# Mutational analysis of a nanobody against immunity protein 53

## The starting design

The starting design is a 120-residue nanobody modelled against immunity protein 53 of a polymorphic toxin system, where it lies across several β-strands and an adjoining loop.

Target sequence, possibly a single domain of the protein: MLTNKPLRGYWCECWTEDLSDGMQWPALRASFDAYSAPQADRWVAVTLRTISPALDPDASDQAWAWLYQGRITTRQALMRAEPCAVTVAQDQTRITWTIRPVLFLPLAHRQGPELPPCTQEFKPGTPHASD

Starting nanobody: QVQLQESGGGLVQAGGSLRLSCAASGSTSSINIMGWYRQAPGKEREFVAGITRFGVPFYADSVKGRFTISRDNDTVYLQMNSLKPEDTAVYYCAARSQNLVNPGSTKDYWGQGTQVTVSS

Structure prediction before any mutation:
Amino acid sequence: MLTNKPLRGYWCECWTEDLSDGMQWPALRASFDAYSAPQADRWVAVTLRTISPALDPDASDQAWAWLYQGRITTRQALMRAEPCAVTVAQDQTRITWTIRPVLFLPLAHRQGPELPPCTQEFKPGTPHASD
Amino acid sequence: QVQLQESGGGLVQAGGSLRLSCAASGSTSSINIMGWYRQAPGKEREFVAGITRFGVPFYADSVKGRFTISRDNDTVYLQMNSLKPEDTAVYYCAARSQNLVNPGSTKDYWGQGTQVTVSS
């Protein structure tokens, strides 16, 4: 009965801000449960590459600066259990990816190969969405 | 059903500080972000600061470096330093419950507001 043992990992989120509309909340666009620093920074990298064709030259430079160099620094910080954020801004839109070290609690009595989706206030492991 | 209760507003001299609090009660488990909006007389309501359930803060550019948002469970705090007369407004606590699977079920909750007045 080892259902209460926490699992070290990283909670990842993607948020957007519409700076043209001061009444709009920052909006949560995606989340991802990672169980290693490479999984976490890869999720951000895949998301950045997905949007990169729509970026203007300045925002594209920001994205590729992180992809080629900032990603290495991010991984090193995550290995030290430090939270990280990556931001790209274009016009009136700002996109922020956050990665935070966390302890996940697996669902009690669900330690098999099947991982149920997180539905409430807890986030049990979600299958890797990319690839 | 979520209820938000603000406190901490008042009158302060320019350059001074205030700390606002907002306690959430009810069905709070679905709230993704809590924070503050403000509305000055004759102006549109505007976002000030928000903090996610995991402690990630967001700030309007006009308050960055002067305001700090924090949270302890279902209570959110806004520390306002270096206050200016243009910060005078009614400050509203707000919360959003958002569902990535069903975006149409997004709900926003609002407090009653607390007056902040910064005299020059």

Residues are numbered sequentially along each chain, without an antibody numbering scheme. The target's loop residue W25 is surrounded by the binder's I33, Y37, F47, A94 and R96, while the target's W15 meets the binder's I33, T52 and F58. CDR2 extends over the strands to the target's W11 and R100, and CDR3 runs along its L28 to A30.

All structures here are computed, and each change in binding reflects how a structure prediction model rates that variant's interface, with nothing measured. Each trial is built on, and compared with, the best design so far.

## Trial 1: F58Y and L100V

With F58Y in CDR2 and L100V in CDR3, predicted affinity is far lower, and the starting design is retained. The tyrosine still lies against the target's W15, E17 and P26, and the valine against its L28, R29 and A30. Elsewhere, the binder's N32 gains contact with the target's W15, while the binder's D61 loses a salt bridge to the target's R94. These modest changes do not readily explain so large a drop.

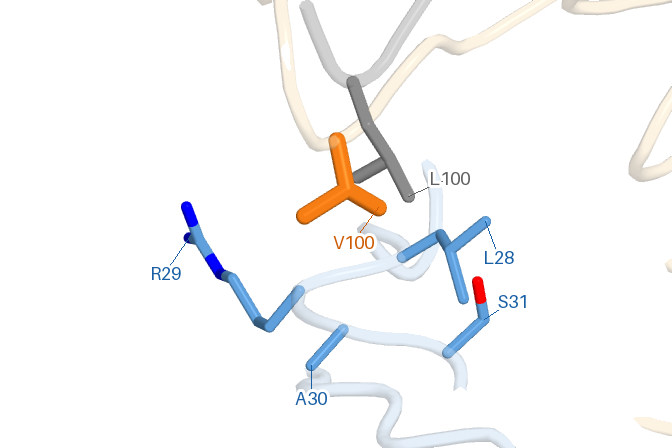
L100V beside the target's L28, R29 and A30, with the old side chain in gray, the new one in orange and target residues in blue. Only one of the repeated predictions is pictured each time, with dashes for its possible hydrogen bonds; the text follows the consensus of the predictions, so the two can differ.

## Trial 2: G35A and R53K

G35A in CDR1 and R53K in CDR2 are predicted to boost binding, and both are carried forward. Glycine only grazes the target's W25, whereas alanine rests against it, its methyl group plausibly filling a small gap. K53 brushes the target's W11, where arginine has no lasting contact. Other binder residues adjust around W25: D108 gains contact, F47 loses it, and Y37 gives up its hydrogen bond to that residue's backbone. The benefit cannot be assigned to either mutation alone.

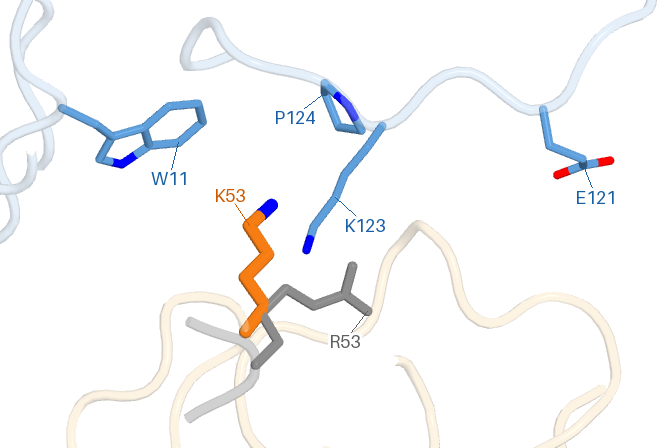
R53K with the target's W11, E121, K123 and P124.

## Trial 3: A95R and D108Y

The CDR3 pair A95R and D108Y is strongly disfavored by the calculation and is discarded. Beforehand, A95 lies at the fringe of the target's W25 and D108 sits against it; afterwards, the binder cannot be placed reliably. Two bulkier side chains may crowd the tryptophan's surroundings or distort CDR3.

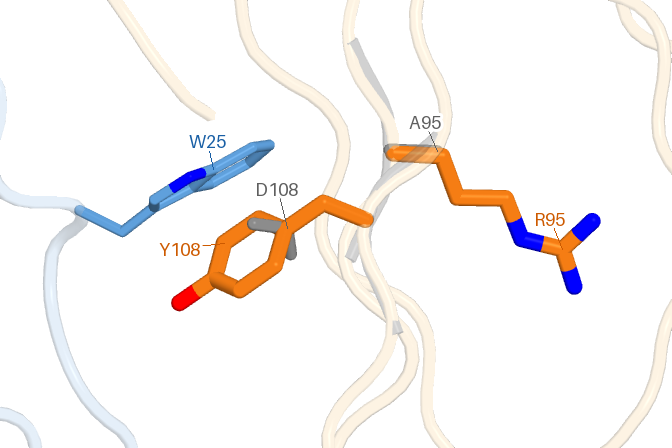
A95R and D108Y near the target's W25, overlaid on the earlier design's pose.

## Trial 4: A35G and L100V

Combining the reversion A35G with L100V makes the design less likely to bind, by the model, so A35 and L100 stay. Glycine again scarcely reaches the target's W25, and the binder's Y37, F47 and D108 return to their starting contacts. The shorter valine keeps the target's L28 but loses R29 and A30. Thinner packing at either site could account for the decline.

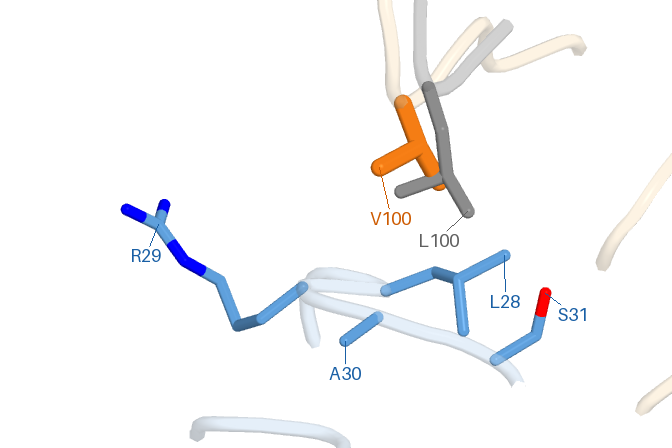
L100V alongside the target's L28 to S31.

## Trial 5: R96Q and V101Y

For R96Q and V101Y, both in CDR3, the predicted effect is strongly negative, and neither is kept. R96 lies against the target's W25, whereas V101 has no consistent partner, and the variant has no dependable binding geometry. Arginine's flat, charged end suits a tryptophan ring, so its loss is a plausible cause, although the added tyrosine may also contribute.

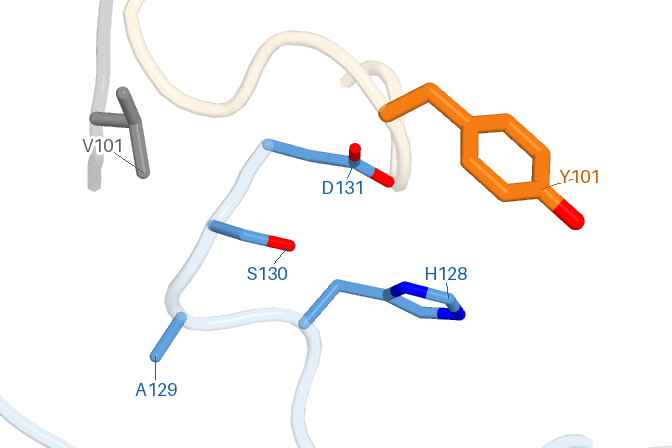
V101Y with the target's H128 to D131, superimposed on the earlier design's pose.

## Trial 6: F58Y

On its own, F58Y is predicted to diminish binding greatly, and phenylalanine is retained. F58 fits against the target's W15, E17 and P26, but the tyrosine variant's placement is uncertain. Since the only difference is a hydroxyl group, the site probably lacks the room or a hydrogen-bonding partner for it. This mutation could also account for much of the loss in trial 1.

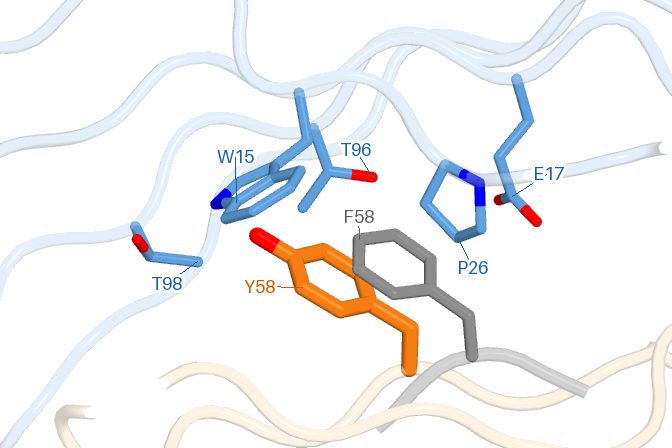
F58Y among the target's W15, E17, P26, T96 and T98.

## Trial 7: F54K

F54K in CDR2 leaves predicted affinity much lower and is not adopted. Phenylalanine contacts the target's W11, E13 and R100, and its backbone forms a hydrogen bond to that arginine. With lysine, no trustworthy arrangement emerges. The mutation removes a flat surface and would bring a positive charge near the target's R100, a cost that the nearby E13 apparently does not offset.

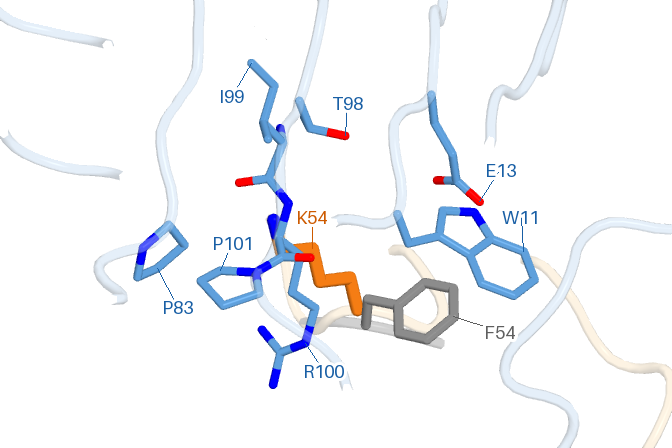
F54K near the target's W11, E13 and R100, placed in the earlier design's pose.

## Trial 8: R96V

The single mutation R96V is heavily disfavored by the calculation, so arginine remains. R96 normally rests on the target's W25, and with valine the model cannot settle on a complex. A short, branched side chain presumably lacks both the reach and the cation–π attraction that arginine can offer an indole ring.

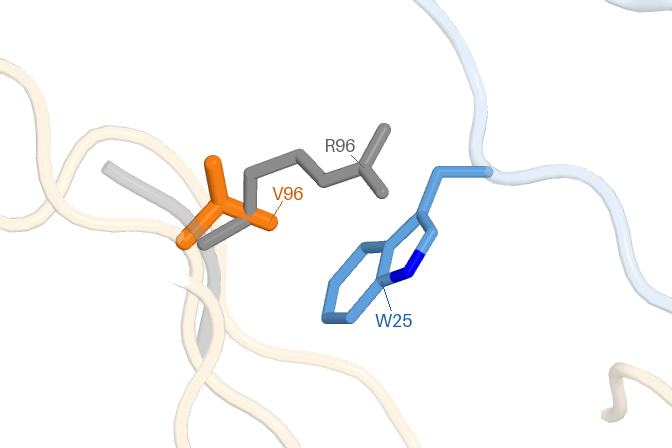
R96V and the target's W25, overlaid on the earlier design's pose.

## Trial 9: R96L

With R96L, the nanobody is far less likely to bind, by the model, and the best design so far is unchanged. Leucine offers the target's W25 more hydrophobic surface than valine does, yet it too yields no reliable placement. Hydrophobicity alone therefore seems insufficient, which points to arginine's length, charge or planar end.

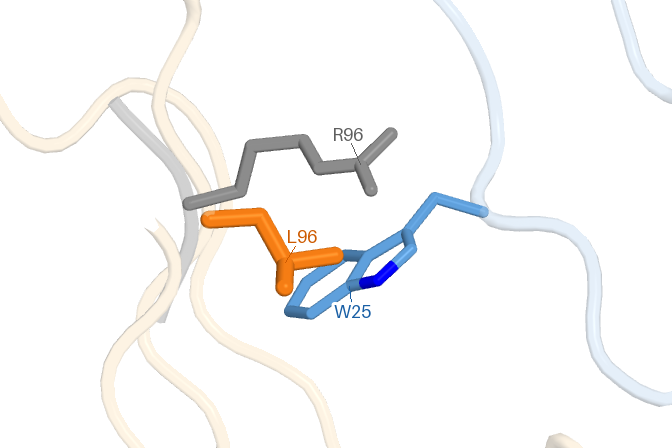
R96L and the target's W25, shown in the earlier design's pose.

## Trial 10: F54Q and V101A

For F54Q and V101A, the predicted effect is positive, and both enter the best design so far. Glutamine preserves phenylalanine's contacts with the target's W11, E13 and R100, including the backbone hydrogen bond. It also adds hydrogen bonds to the target's T98 and to the backbone of W11. Unlike lysine, its neutral amide can both donate and accept such bonds, which may suit this partly polar patch. Binder position 101 has no stable contact before or after, so glutamine is the likelier contributor, though the trial does not isolate it.

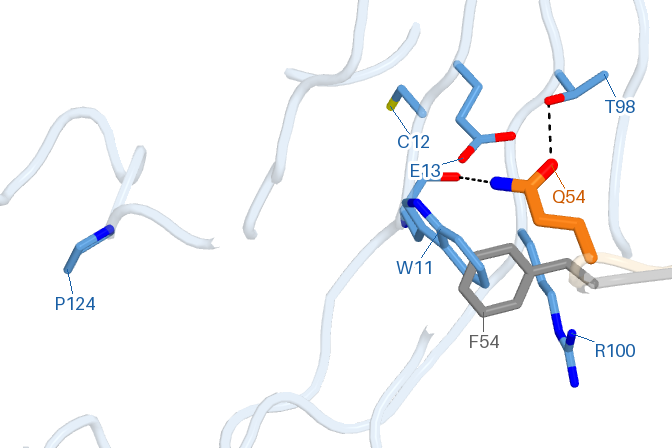
F54Q with the target's W11, E13, T98 and R100.

## Trial 11: F58Q and L100I

Together, F58Q and L100I are predicted to diminish binding sharply, and both are dropped. In the parent design, F58 meets the target's W15, E17 and P26, and L100 lies along its L28 to S31. The variant cannot be positioned with confidence. Losing the aromatic ring beside a tryptophan and a proline is probably costly, although isoleucine's different branching may matter too.

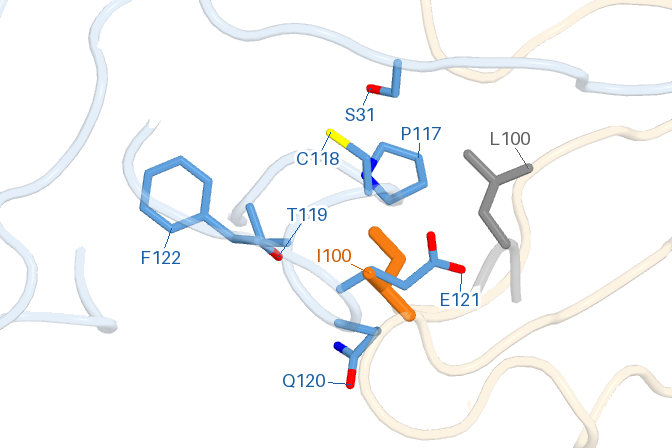
L100I near the target's S31 and P117 to F122, superimposed on the earlier design's pose.

## Trial 12: R96V and N99Y

When R96V is paired with N99Y in CDR3, predicted affinity is far lower, and the pair is set aside. N99 has no persistent target contact, R96 leans on the target's W25, and the mutated complex is poorly defined. Since R96V alone causes a large predicted loss, the simplest reading is that the tyrosine fails to compensate.

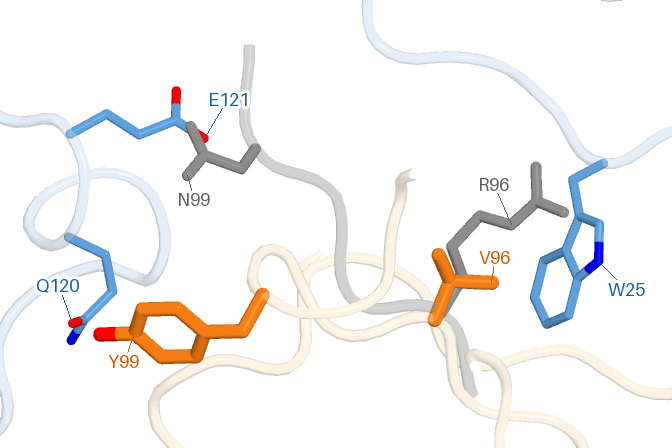
R96V and N99Y with the target's W25, Q120 and E121, placed in the earlier design's pose.

## Trial 13: V56F

V56F in CDR2 is favored by the calculation and is carried forward. Valine reaches only the target's T98, whereas phenylalanine spans its A85, T96 and T98. These short side chains probably form a shallow surface that a broad ring covers more fully. The binder's Y37 loses a hydrogen bond to the target's W25, but the added packing appears to outweigh this. Here the gain belongs to a single mutation.

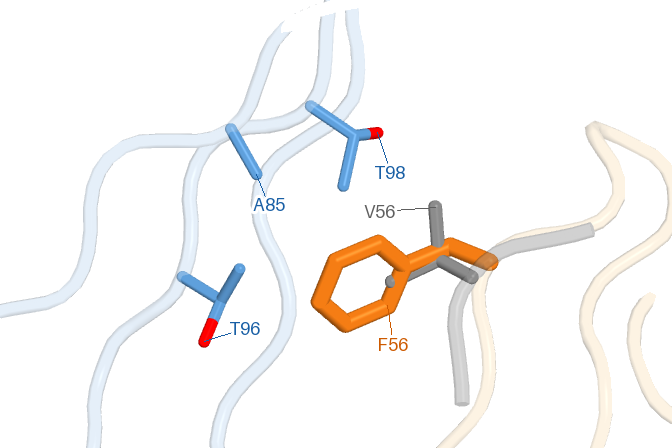
V56F against the target's A85, T96 and T98.

## Trial 14: N32Y and A101P

N32Y in CDR1 and A101P in CDR3 make binding less likely, by the model, and neither is retained. Tyrosine keeps asparagine's contact with the target's W15 and also reaches its L28. However, the nanobody shifts: its Q98 and L100 both lose their packing against L28, and Q98 loses its hydrogen bond to that residue's backbone. Proline, like alanine, makes no steady contact. The tyrosine may displace CDR3, or the proline may reshape that loop.

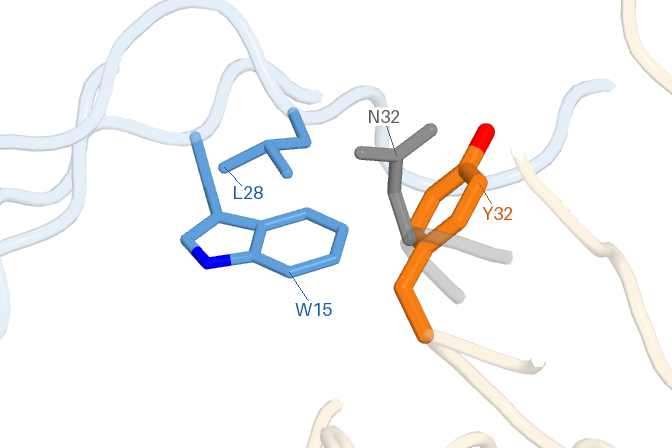
N32Y beside the target's W15 and L28.

## Trial 15: L100E and D108F

L100E and D108F have a large negative predicted effect and are rejected. The original leucine covers the target's L28 to A30 and the aspartate adjoins its W25, but the variant's position is too uncertain to assign contacts. Glutamate would put a charge where a nonpolar side chain packs, and phenylalanine might crowd the tryptophan; either could be responsible.

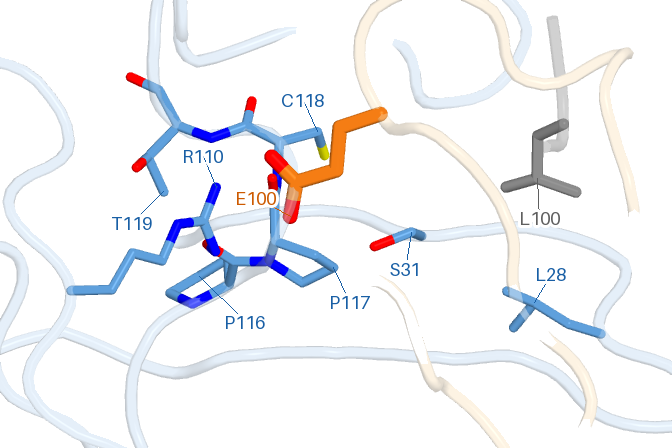
L100E near the target's L28, S31 and R110, overlaid on the earlier design's pose.

## Trial 16: A35G and Q54Y

After A35G and Q54Y, predicted affinity is lower, so A35 and Q54 are kept. Tyrosine maintains contact with the target's W11, E13 and R100 but lacks glutamine's hydrogen bonds to the target's T98 and W11, and the binder's K53 loses touch with W11. Glycine again largely withdraws from the target's W25, with the same rearrangement of the binder's Y37, F47 and D108 as in trial 4. Both sites may contribute to the decline.

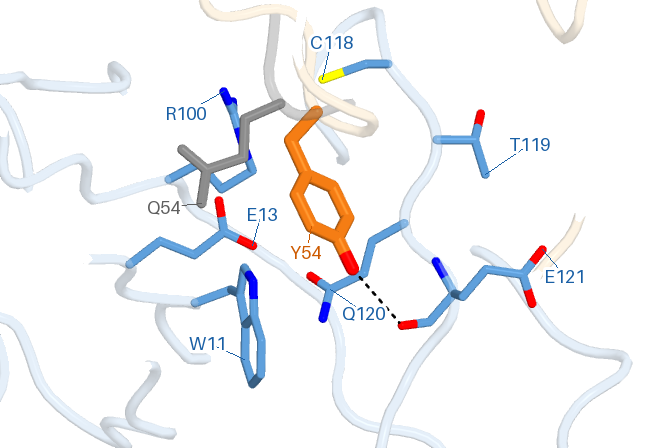
Q54Y with the target's W11, E13 and R100.

## Trial 17: F56G and A101V

F56G combined with A101V is strongly disfavored by the calculation, and neither is taken up. Glycine removes the ring that covers the target's A85, T96 and T98, and the model finds no convincing placement. Because A101 has no regular target contact, lost packing or added flexibility at binder position 56 is the more probable explanation.

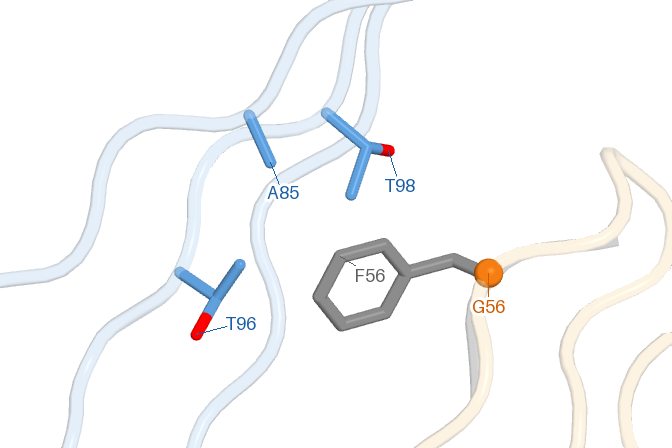
F56G with the target's A85, T96 and T98, shown in the earlier design's pose.

## The resulting design and the target's preferences

The best design overall comes from trial 13. It carries G35A, R53K, F54Q, V56F and V101A, its interface is modelled with confidence, and its predicted affinity is far higher than that of the starting design.

Final nanobody: QVQLQESGGGLVQAGGSLRLSCAASGSTSSINIMAWYRQAPGKEREFVAGITKQGFPFYADSVKGRFTISRDNDTVYLQMNSLKPEDTAVYYCAARSQNLANPGSTKDYWGQGTQVTVSS

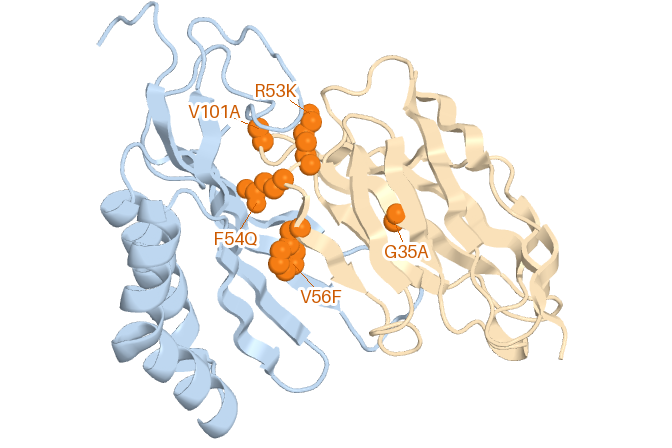
The whole final complex, with the target in pale blue, the binder in pale orange and the side chains that differ from the start as orange spheres.

The predictions favor a binder that encloses the target's W25 with I33, A35, Y37, A94, R96 and D108, while the binder's Y37 and F47 form hydrogen bonds to the backbone of the same target loop. The evidence is clearest for arginine at 96, which neither valine nor leucine can replace. Alanine appears preferable to glycine at 35, and aromatic residues at 108 appear unfavorable, although both inferences rest on paired mutations.

Across the target's strands, the predictions favor phenylalanine at binder position 58, against W15 and P26, and another at 56, over A85, T96 and T98. Glutamine at binder position 54, introduced alongside V101A, offers neutral hydrogen bonding near the target's W11 and R100. The binder's Q98 and L100 hold CDR3 against the target's L28 strand, and every variant replacing that leucine fares worse, though always with a second mutation present. By these predictions, a design should avoid a hydroxyl on the ring at 58, lysine at 54 and the loss of arginine at 96, and probably also glycine at 56 and changes that pull CDR3 away from the target's L28.